Q: What surface does this minibinder cover on its target, a GH3 auxin-responsive promoter protein from Bacteroidota, or possibly one domain of it?

The target sequence is MLLLLDSGIFYEFIEAAHFFDENPTRLTIGDVKVGVNYVMIVSTNAGLWGYNVGDTIQFTSTNPYRVIVSGRIKHFISAFGEHVIGKEVEQAMKEAIQKHGFSISEFTVAPQTNPEEGLPYHEWFIEFEREPDSLEKIAKTIDTAMQQQNSYYFDLIEGKILQPLHIKQLKKGSFTEHMKSQGKLGGQNKLPRLSNDRKIAEKLLSLQD

The starting binder is GRREVEIRVRVARHVSADGSVLWLSQIELFVDGSAEPDAVFGKNDYDSDATREQAIRRAERLGRAVAENRFFN

The predicted pose of the binder on its target:
């Protein structure tokens, strides 16, 4: 596939091998190499939104620029370009547990980009073993930790595009029941820690009525 | 004194290599007839069942929410 270059469109590339590094280097079109896997990020001269669909590409030539789709990156959230990865959410949960003394069975995170009203937010679906004294306090601790680790997330909160995260407490047994309904109970199957869509989130919510 | 915000949205449908669909949105906010946008941002809407009309309405709703939180506190 020929990659068309336009003065109004700006392309950035992250080597797929470094996608999960902290603050991975964003390369320009002049820096790309044939045979290397990249995540492509598209922006306009308006310059304020990074397009990342999770596909990886590989250049087959650089004169002219030609690409193929080479794979996908999974297990991240980038609904507004925030580039949230599993390491970050695990660390934020660890800090909250250490500070507030609760314990959990499992959790998963998905963005709510289409709330009925108000700003969008990341939704943390948590099944507790030992409940915290206050969901509000641990949500604040987790959100602060996310902002400290991820400058894109921080910018979205500061820019009032995202509101602070919401916690959805799940009934005990919810993750086990979900795995049972998927025919996976008793295996080593685990839900992804992060999802860009709400498929898992909506299934978990359906178990809470 | 009344403050007005104009919201302009553009949406595009993207089909990933695995056949999944997402809607890409660009939202621009113009305060009090400004010639240049006062805010520009994007959203990836990972809902393969959404129509173009739904994607537009969702982008407009987001634009209103951001405007309310930035310009009308």
């Amino acid at each position: 596939m020929l990659l068309l270059l336009d003065s109004g469109i700006f392309y950035e590339f992250i080597e797929a091998a470094h996608f999960f590094d902290e603050n991975p280097t964003r390369l320009t079109i002049g820096d790309v190499k044939v045979g290397v896997n990249y995540v492509m990020i598209v922006s306009t001269n308006a310059g304020l939104w990074g397009y990342n669909v999770g596909d990886t590409i590989q250049f087959t030539s650089t004169n002219p620029y030609r690409v193929i789709v080479s794979g996908r990156i999974k297990h991240f959230i980038s609904a507004f370009g925030e580039h949230v990865i599993g390491k970050e959410v695990e660390q934020a949960m660890k800090e909250a547990i250490q500070k507030h003394g609760f314990s959990i069975s499992e959790f998963t995170v998905a963005p709510q980009t289409n709330p009925e009203e108000g700003l969008p937010y990341h939704e943390w679906f948590i099944e507790f073993e030992r409940e915290p004294d206050s969901l509000e306090k641990i949500a604040k601790t987790i959100d602060t930790a996310m902002q400290q680790q991820n400058s894109y997330y921080f910018d979205l909160i500061e820019g009032k595009i995202l509101q602070p995260l919401h916690i959805k407490q799940l009934k005990k047994g919810s993750f086990t029941e979900h795995m049972k309904s998927q025919g996976k109970l008793g295996g080593q199957n685990k839900l992804p820690r992060l999802s860009n869509d709400r498929k898992i989130a909506e299934k978990l919510l359906s178990l809470q009525d | 004194g009344r403050r007005e915000v104009e919201i302009r949205v553009r949406v595009a449908r993207h089909v990933s290599a695995d056949g999944s669909v997402l809607w890409l949105s660009q939202i621009e906010l113009f305060v009090d007839g400004s010639a240049e946008p006062d805010a520009v941002f994007g959203k990836n809407d990972y809902d393969s069942d959404a129509t173009r009309e739904q994607a537009i309405r969702r982008a407009e709703r987001l634009g209103r929410a951001v405007a309310e939180n930035r310009f009308f506190n």

A: It covers mostly loops, with some strand and helix. The binder's strands lie against target residues W49, Y51, V53, A79 and F80, its helix runs past N114, P120 and G159, and one loop reaches D55 and R72. All structures and outcomes here are computed, and none is measured.

Q: With the starting design as the incumbent, what does R70→K in the binder's helix do?

A: The variant is level by the score, so the incumbent stays. Arginine packs against target G159 and hydrogen-bonds to its backbone. Lysine gives up the packing but keeps the bond, which may be what matters.

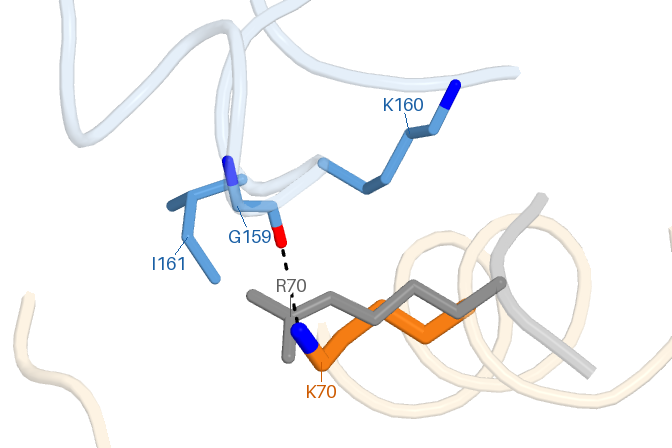
R70→K beside target G159, K160 and I161, with the old side chain gray, the new one orange and target residues blue. Each close-up shows one of several predicted models, with close polar atoms joined by dashes; only those that persist from model to model count as bonds in the text.

Q: And D45→M, in the binder's third strand?

A: It is far inferior by the score. Aspartate hydrogen-bonds to target N114, whereas with methionine the binder has no reliable predicted placement. A short polar group probably suits this spot, though without a trustworthy structure the cause is uncertain.

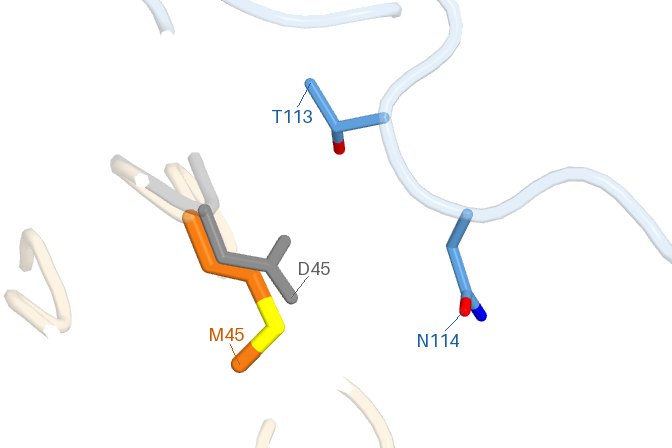
D45→M with target T113 and N114.

Q: What about its neighbor, Y46→D?

A: That variant is inferior. Tyrosine rests against target N196 and D197 and bonds to the backbone of N52, while aspartate only grazes N196. The binder shifts and loses its bonds to target R72. Removing a broad ring and putting negative charge near D197 could both contribute.

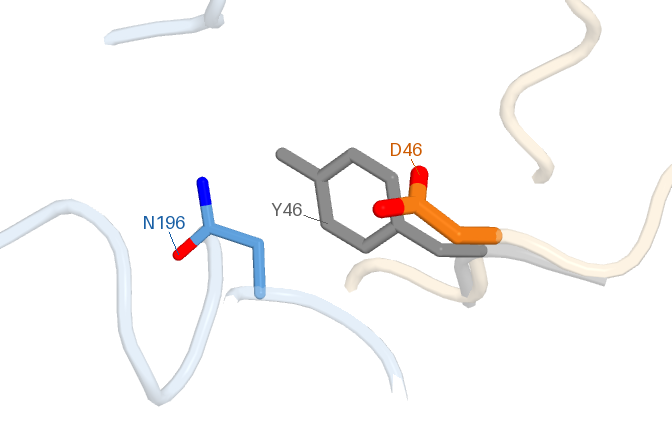
Y46→D near target N196, with the old binder overlaid on the new pose.

Q: How does K43→L fare on the same strand?

A: It ties with the incumbent and is not kept. Lysine packs against target F80 and T113 and hydrogen-bonds to N114 and the T113 backbone. Leucine retains only the packing, and binder D45 also loses its bond to N114. Binder R61 gains one there, perhaps compensating.

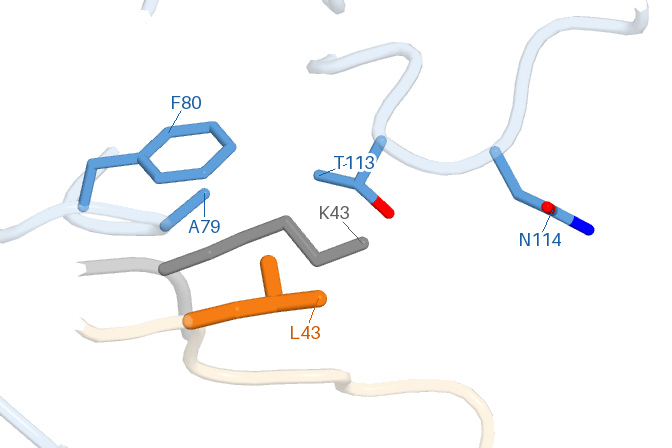
K43→L among target A79, F80, T113 and N114.

Q: What happens with Q26→E in the second strand?

A: The score is about the same, so glutamine stays. The side chain moves from target W49 to L48, apparently trading one nonpolar neighbor for another, with no partner for the added charge.

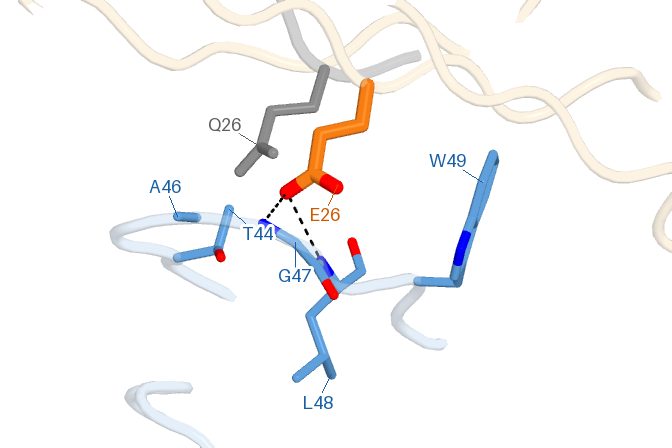
Q26→E beside target L48 and W49.

Q: Back in the helix, what about R70→L?

A: By the score it is inferior. Leucine cannot donate a side-chain hydrogen bond to the backbone of target G159, and it only brushes G159 and K160. The binder shifts, losing its bonds to R72. Since lysine is tolerated, a long, positive donor seems to suit this position.

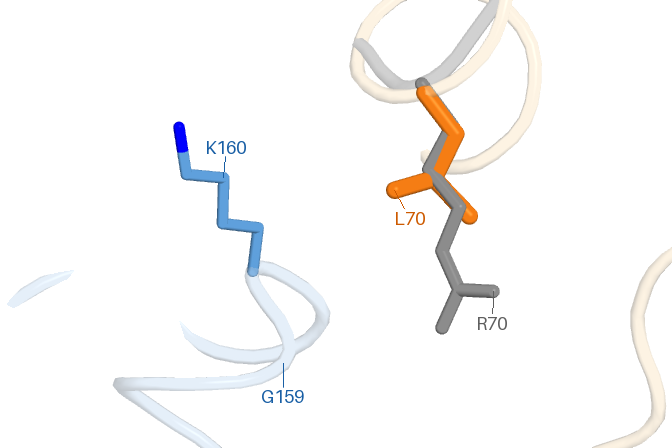
R70→L near target G159 and K160, with the old binder overlaid on the new pose.

Q: What does G42→L do in the third strand?

A: It gives an inferior variant. Glycine hardly meets target W49, A79 and F80. Leucine packs against F76 and pairs backbones with I77, but in a shifted pose that lacks the salt bridge from binder D18 to target R72. There may be no room for leucine in the original arrangement.

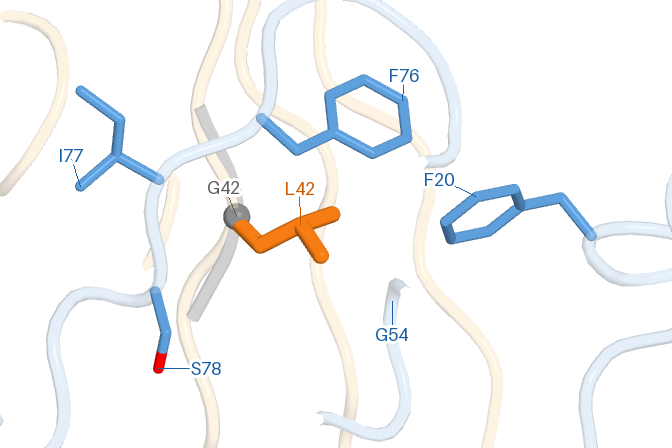
G42→L near target F76, I77 and S78, with the old binder overlaid on the new pose.

Q: And L22→F, in the second strand?

A: The two designs are comparable by the score, and leucine remains. Leucine leans on target V53, while phenylalanine finds no lasting partner, suggesting that this contact contributes little.

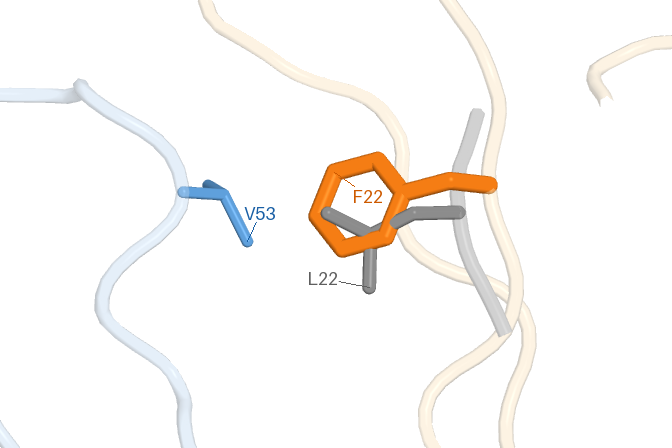
L22→F beside target V53.

Q: How does K43→S compare?

A: It is inferior to the incumbent. Serine still touches target F80 and gains a backbone bond to Y51, but lysine's contacts with T113 and N114 disappear. It is probably too short to fill the space that lysine or leucine occupies.

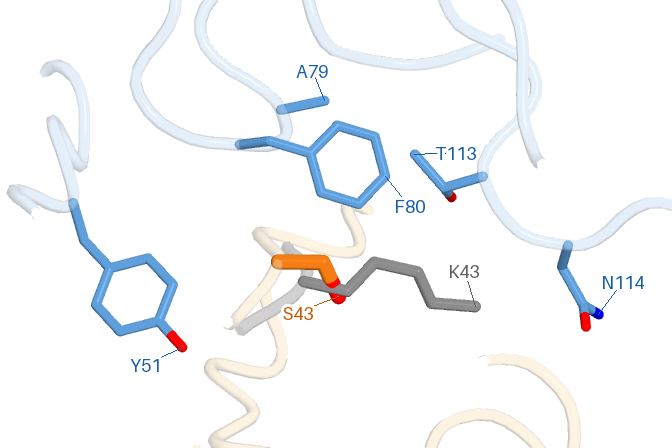
K43→S with target Y51, F80, T113 and N114.

Q: What about K43→R?

A: This substitution is also inferior. Arginine keeps the charge, the packing on target F80 and T113 and the bond to the T113 backbone, losing only the bond to N114. Leucine lacks that bond without penalty, so the contacts do not explain the result.

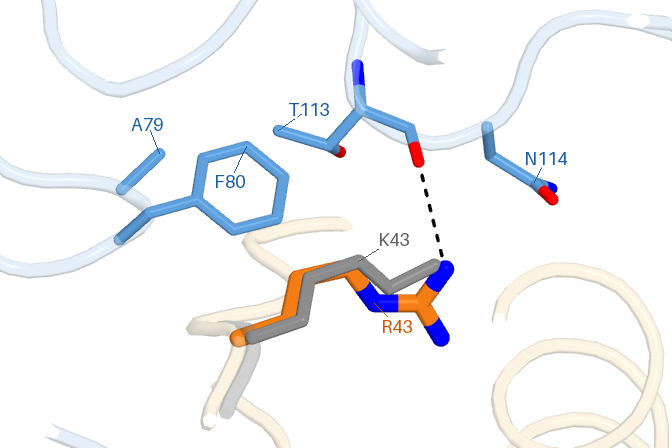
K43→R among target A79, F80, T113 and N114.

Q: And K43→Q?

A: The variant comes out inferior. Glutamine only skims target A79, F80 and T113, and the binder shifts, breaking the bonds from its D18 to R72 and its D45 to N114. Both tolerated residues pack against F80 and T113, though arginine shows that such packing is not enough.

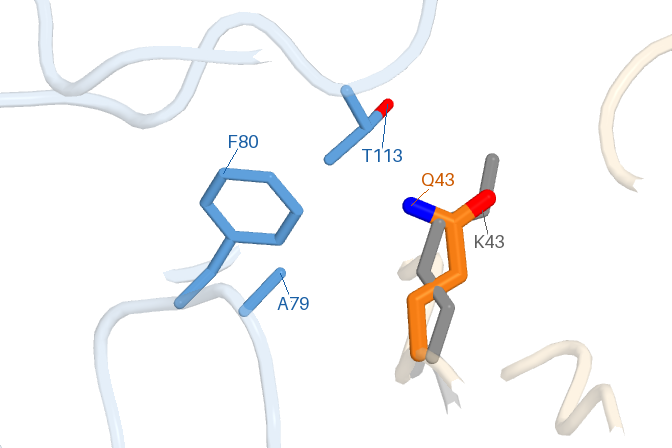
K43→Q near target A79, F80 and T113, with the old binder overlaid on the new pose.

Q: What comes of Q26→H?

A: It is superior by the score and becomes the incumbent. Where glutamine lies against target W49, histidine lies against A46, and binder V40 now reaches A46 too. The compact, flat ring may fit this loop better than a flexible amide or acid.

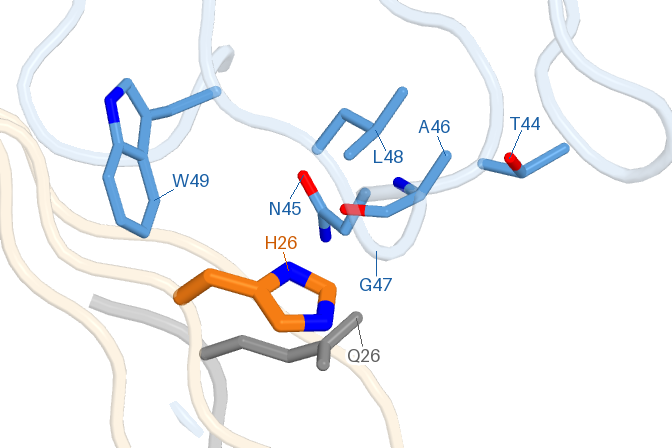
Q26→H beside target T44, A46 and W49.

Q: With H26 in place, what does L62→Y do in the helix?

A: The result is inferior. In the incumbent, leucine packs against target F80 and P120. Tyrosine keeps both, adds I161 and hydrogen-bonds to its backbone. These richer contacts do not account for the decline, although the larger ring might be awkward to accommodate.

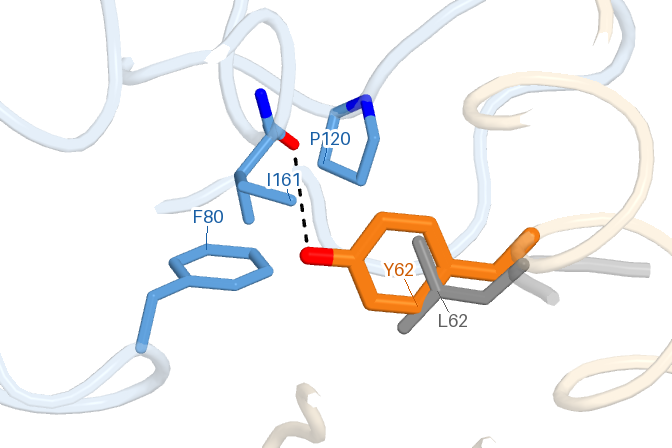
L62→Y among target F80, P120 and I161.

Q: What about A17→E, in the loop after the first strand?

A: It is on a par with the incumbent and is not adopted. Alanine's backbone bonds to target D55, whereas glutamate makes only glancing contact with D55 and G71. Binder V40 also leaves target A46. Neither lost contact appears essential.

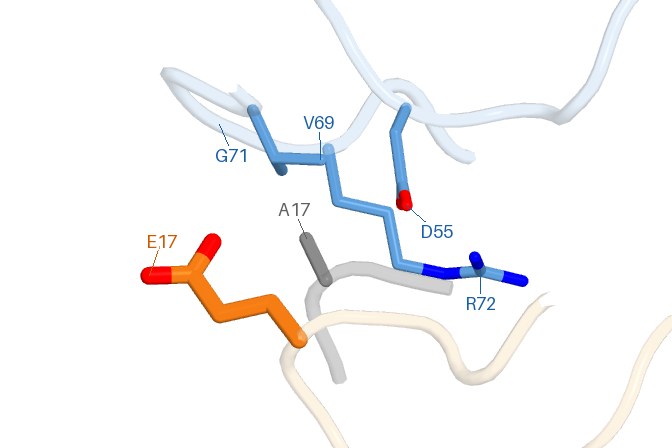
A17→E near target D55, G71 and R72.

Q: How does R58→L fare in the helix?

A: This variant is superior and takes over as the incumbent, carrying H26 with it. Both side chains pack against target N114. Elsewhere, binder H26 gains contact with W49 and binder D45 bonds to T113, while binder L62 leaves F80 and binder D47 nears the like-charged D197. Leucine may offer the same packing with less flexibility and better seating for its neighbors.

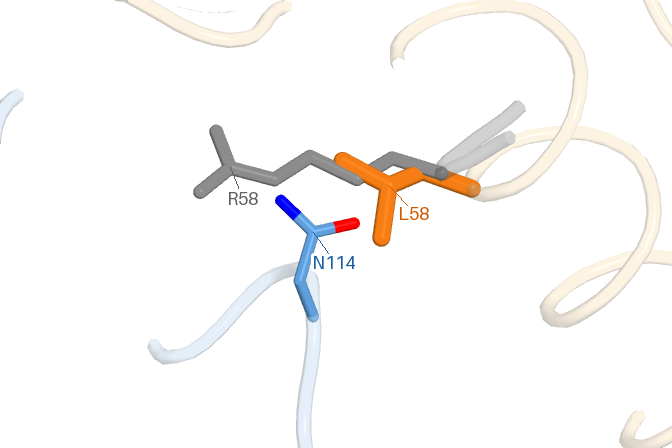
R58→L beside target N114.

Q: Further along the helix, what about V66→F?

A: It is inferior by the score. Valine touches target I161, and phenylalanine extends to L119 and P120 as well. The binder shifts, however, losing its bonds to target D55 and R72 and the packing of its H26 on W49. The ring plausibly wedges it out of position.

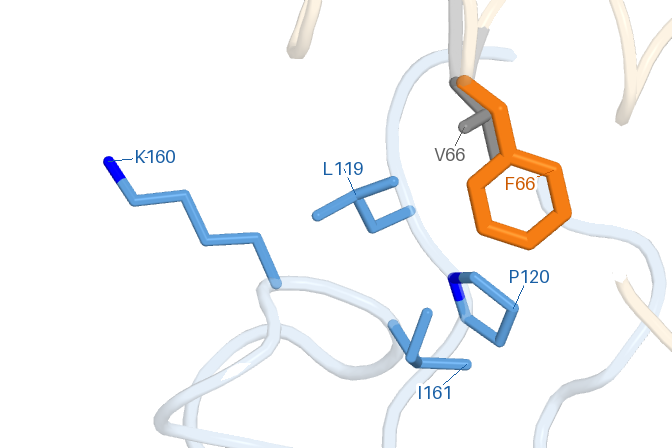
V66→F near target L119, P120 and I161, with the old binder overlaid on the new pose.

Q: What does L24→E do in the second strand?

A: It makes no clear difference, so leucine stays. Both residues pack against target Y51, glutamate presumably through its nonpolar stem. The binder loop's bonds to target D55 and R72 vanish without evident cost, so their loss alone is unlikely to explain the inferior shifted variants.

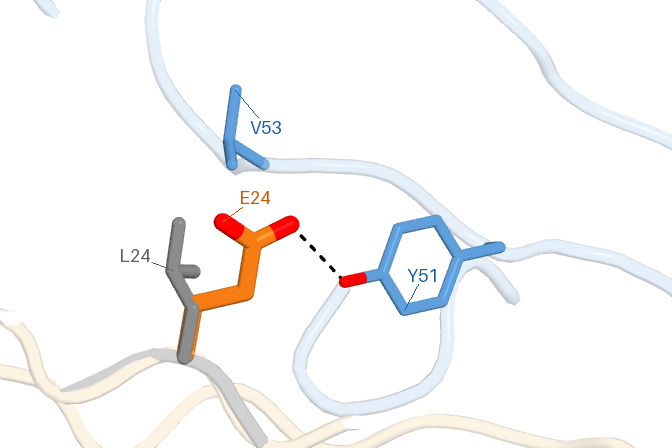
L24→E beside target Y51 and V53, with the old binder overlaid on the new pose.

Q: And N44→L, in the third strand?

A: It scores about even and is not carried forward. Leucine loses asparagine's bond to the backbone of target S78, but keeps the packing on Y51 and A79 and the backbone pairing with A79. Shape and main chain seem to matter more here than the amide.

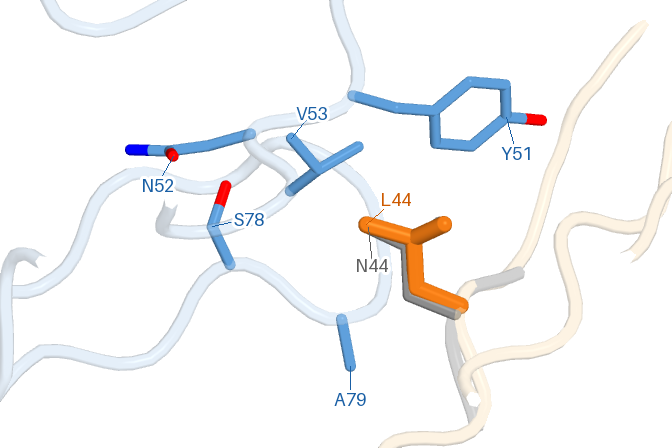
N44→L among target Y51, S78 and A79.

Q: Which design is best overall?

A: The one combining Q26→H and R58→L, which is superior to the start by the score and has a confidently predicted interface.

Its sequence is GRREVEIRVRVARHVSADGSVLWLSHIELFVDGSAEPDAVFGKNDYDSDATREQAIRLAERLGRAVAENRFFN

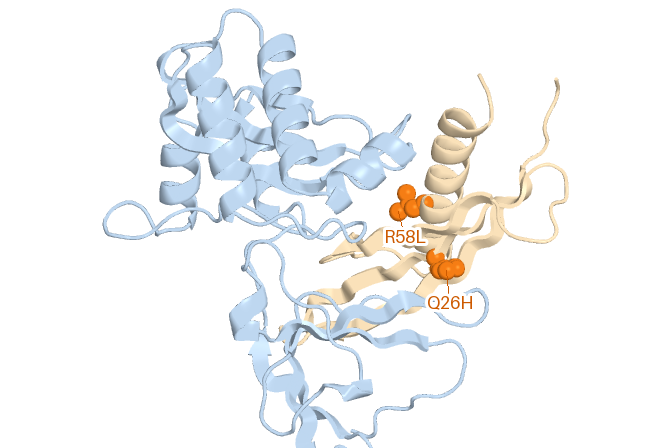
The final complex, with the target pale blue, the binder pale orange and the side chains that differ from the start as orange spheres.

Q: What does this target want from a binder?

A: The predictions favor a third strand that fits closely along the target's loops. That means glycine at binder position 42, lysine or leucine at 43 against F80 and T113, and asparagine or leucine at 44 beside A79. It also means aspartate at 45, bonding to T113 and N114, and tyrosine at 46 against N196 and D197. On the second strand, they favor histidine at 26, which in the final model lies against target T44 and W49.

Along the helix, they favor modest nonpolar side chains: leucine at 58 against target N114, leucine at 62 against P120 and valine at 66 against I161. Position 70 suits arginine or lysine, able to bond to the backbone of G159. Positions 17, 22 and 24 tolerate the substitutions tried.

They disfavor methionine at 45 most strongly, and also leucine at 42 or 70, aspartate at 46, and serine, arginine or glutamine at 43. The aromatic rings tried at 62 and 66 are also best avoided, since both add contacts yet leave the predicted design inferior.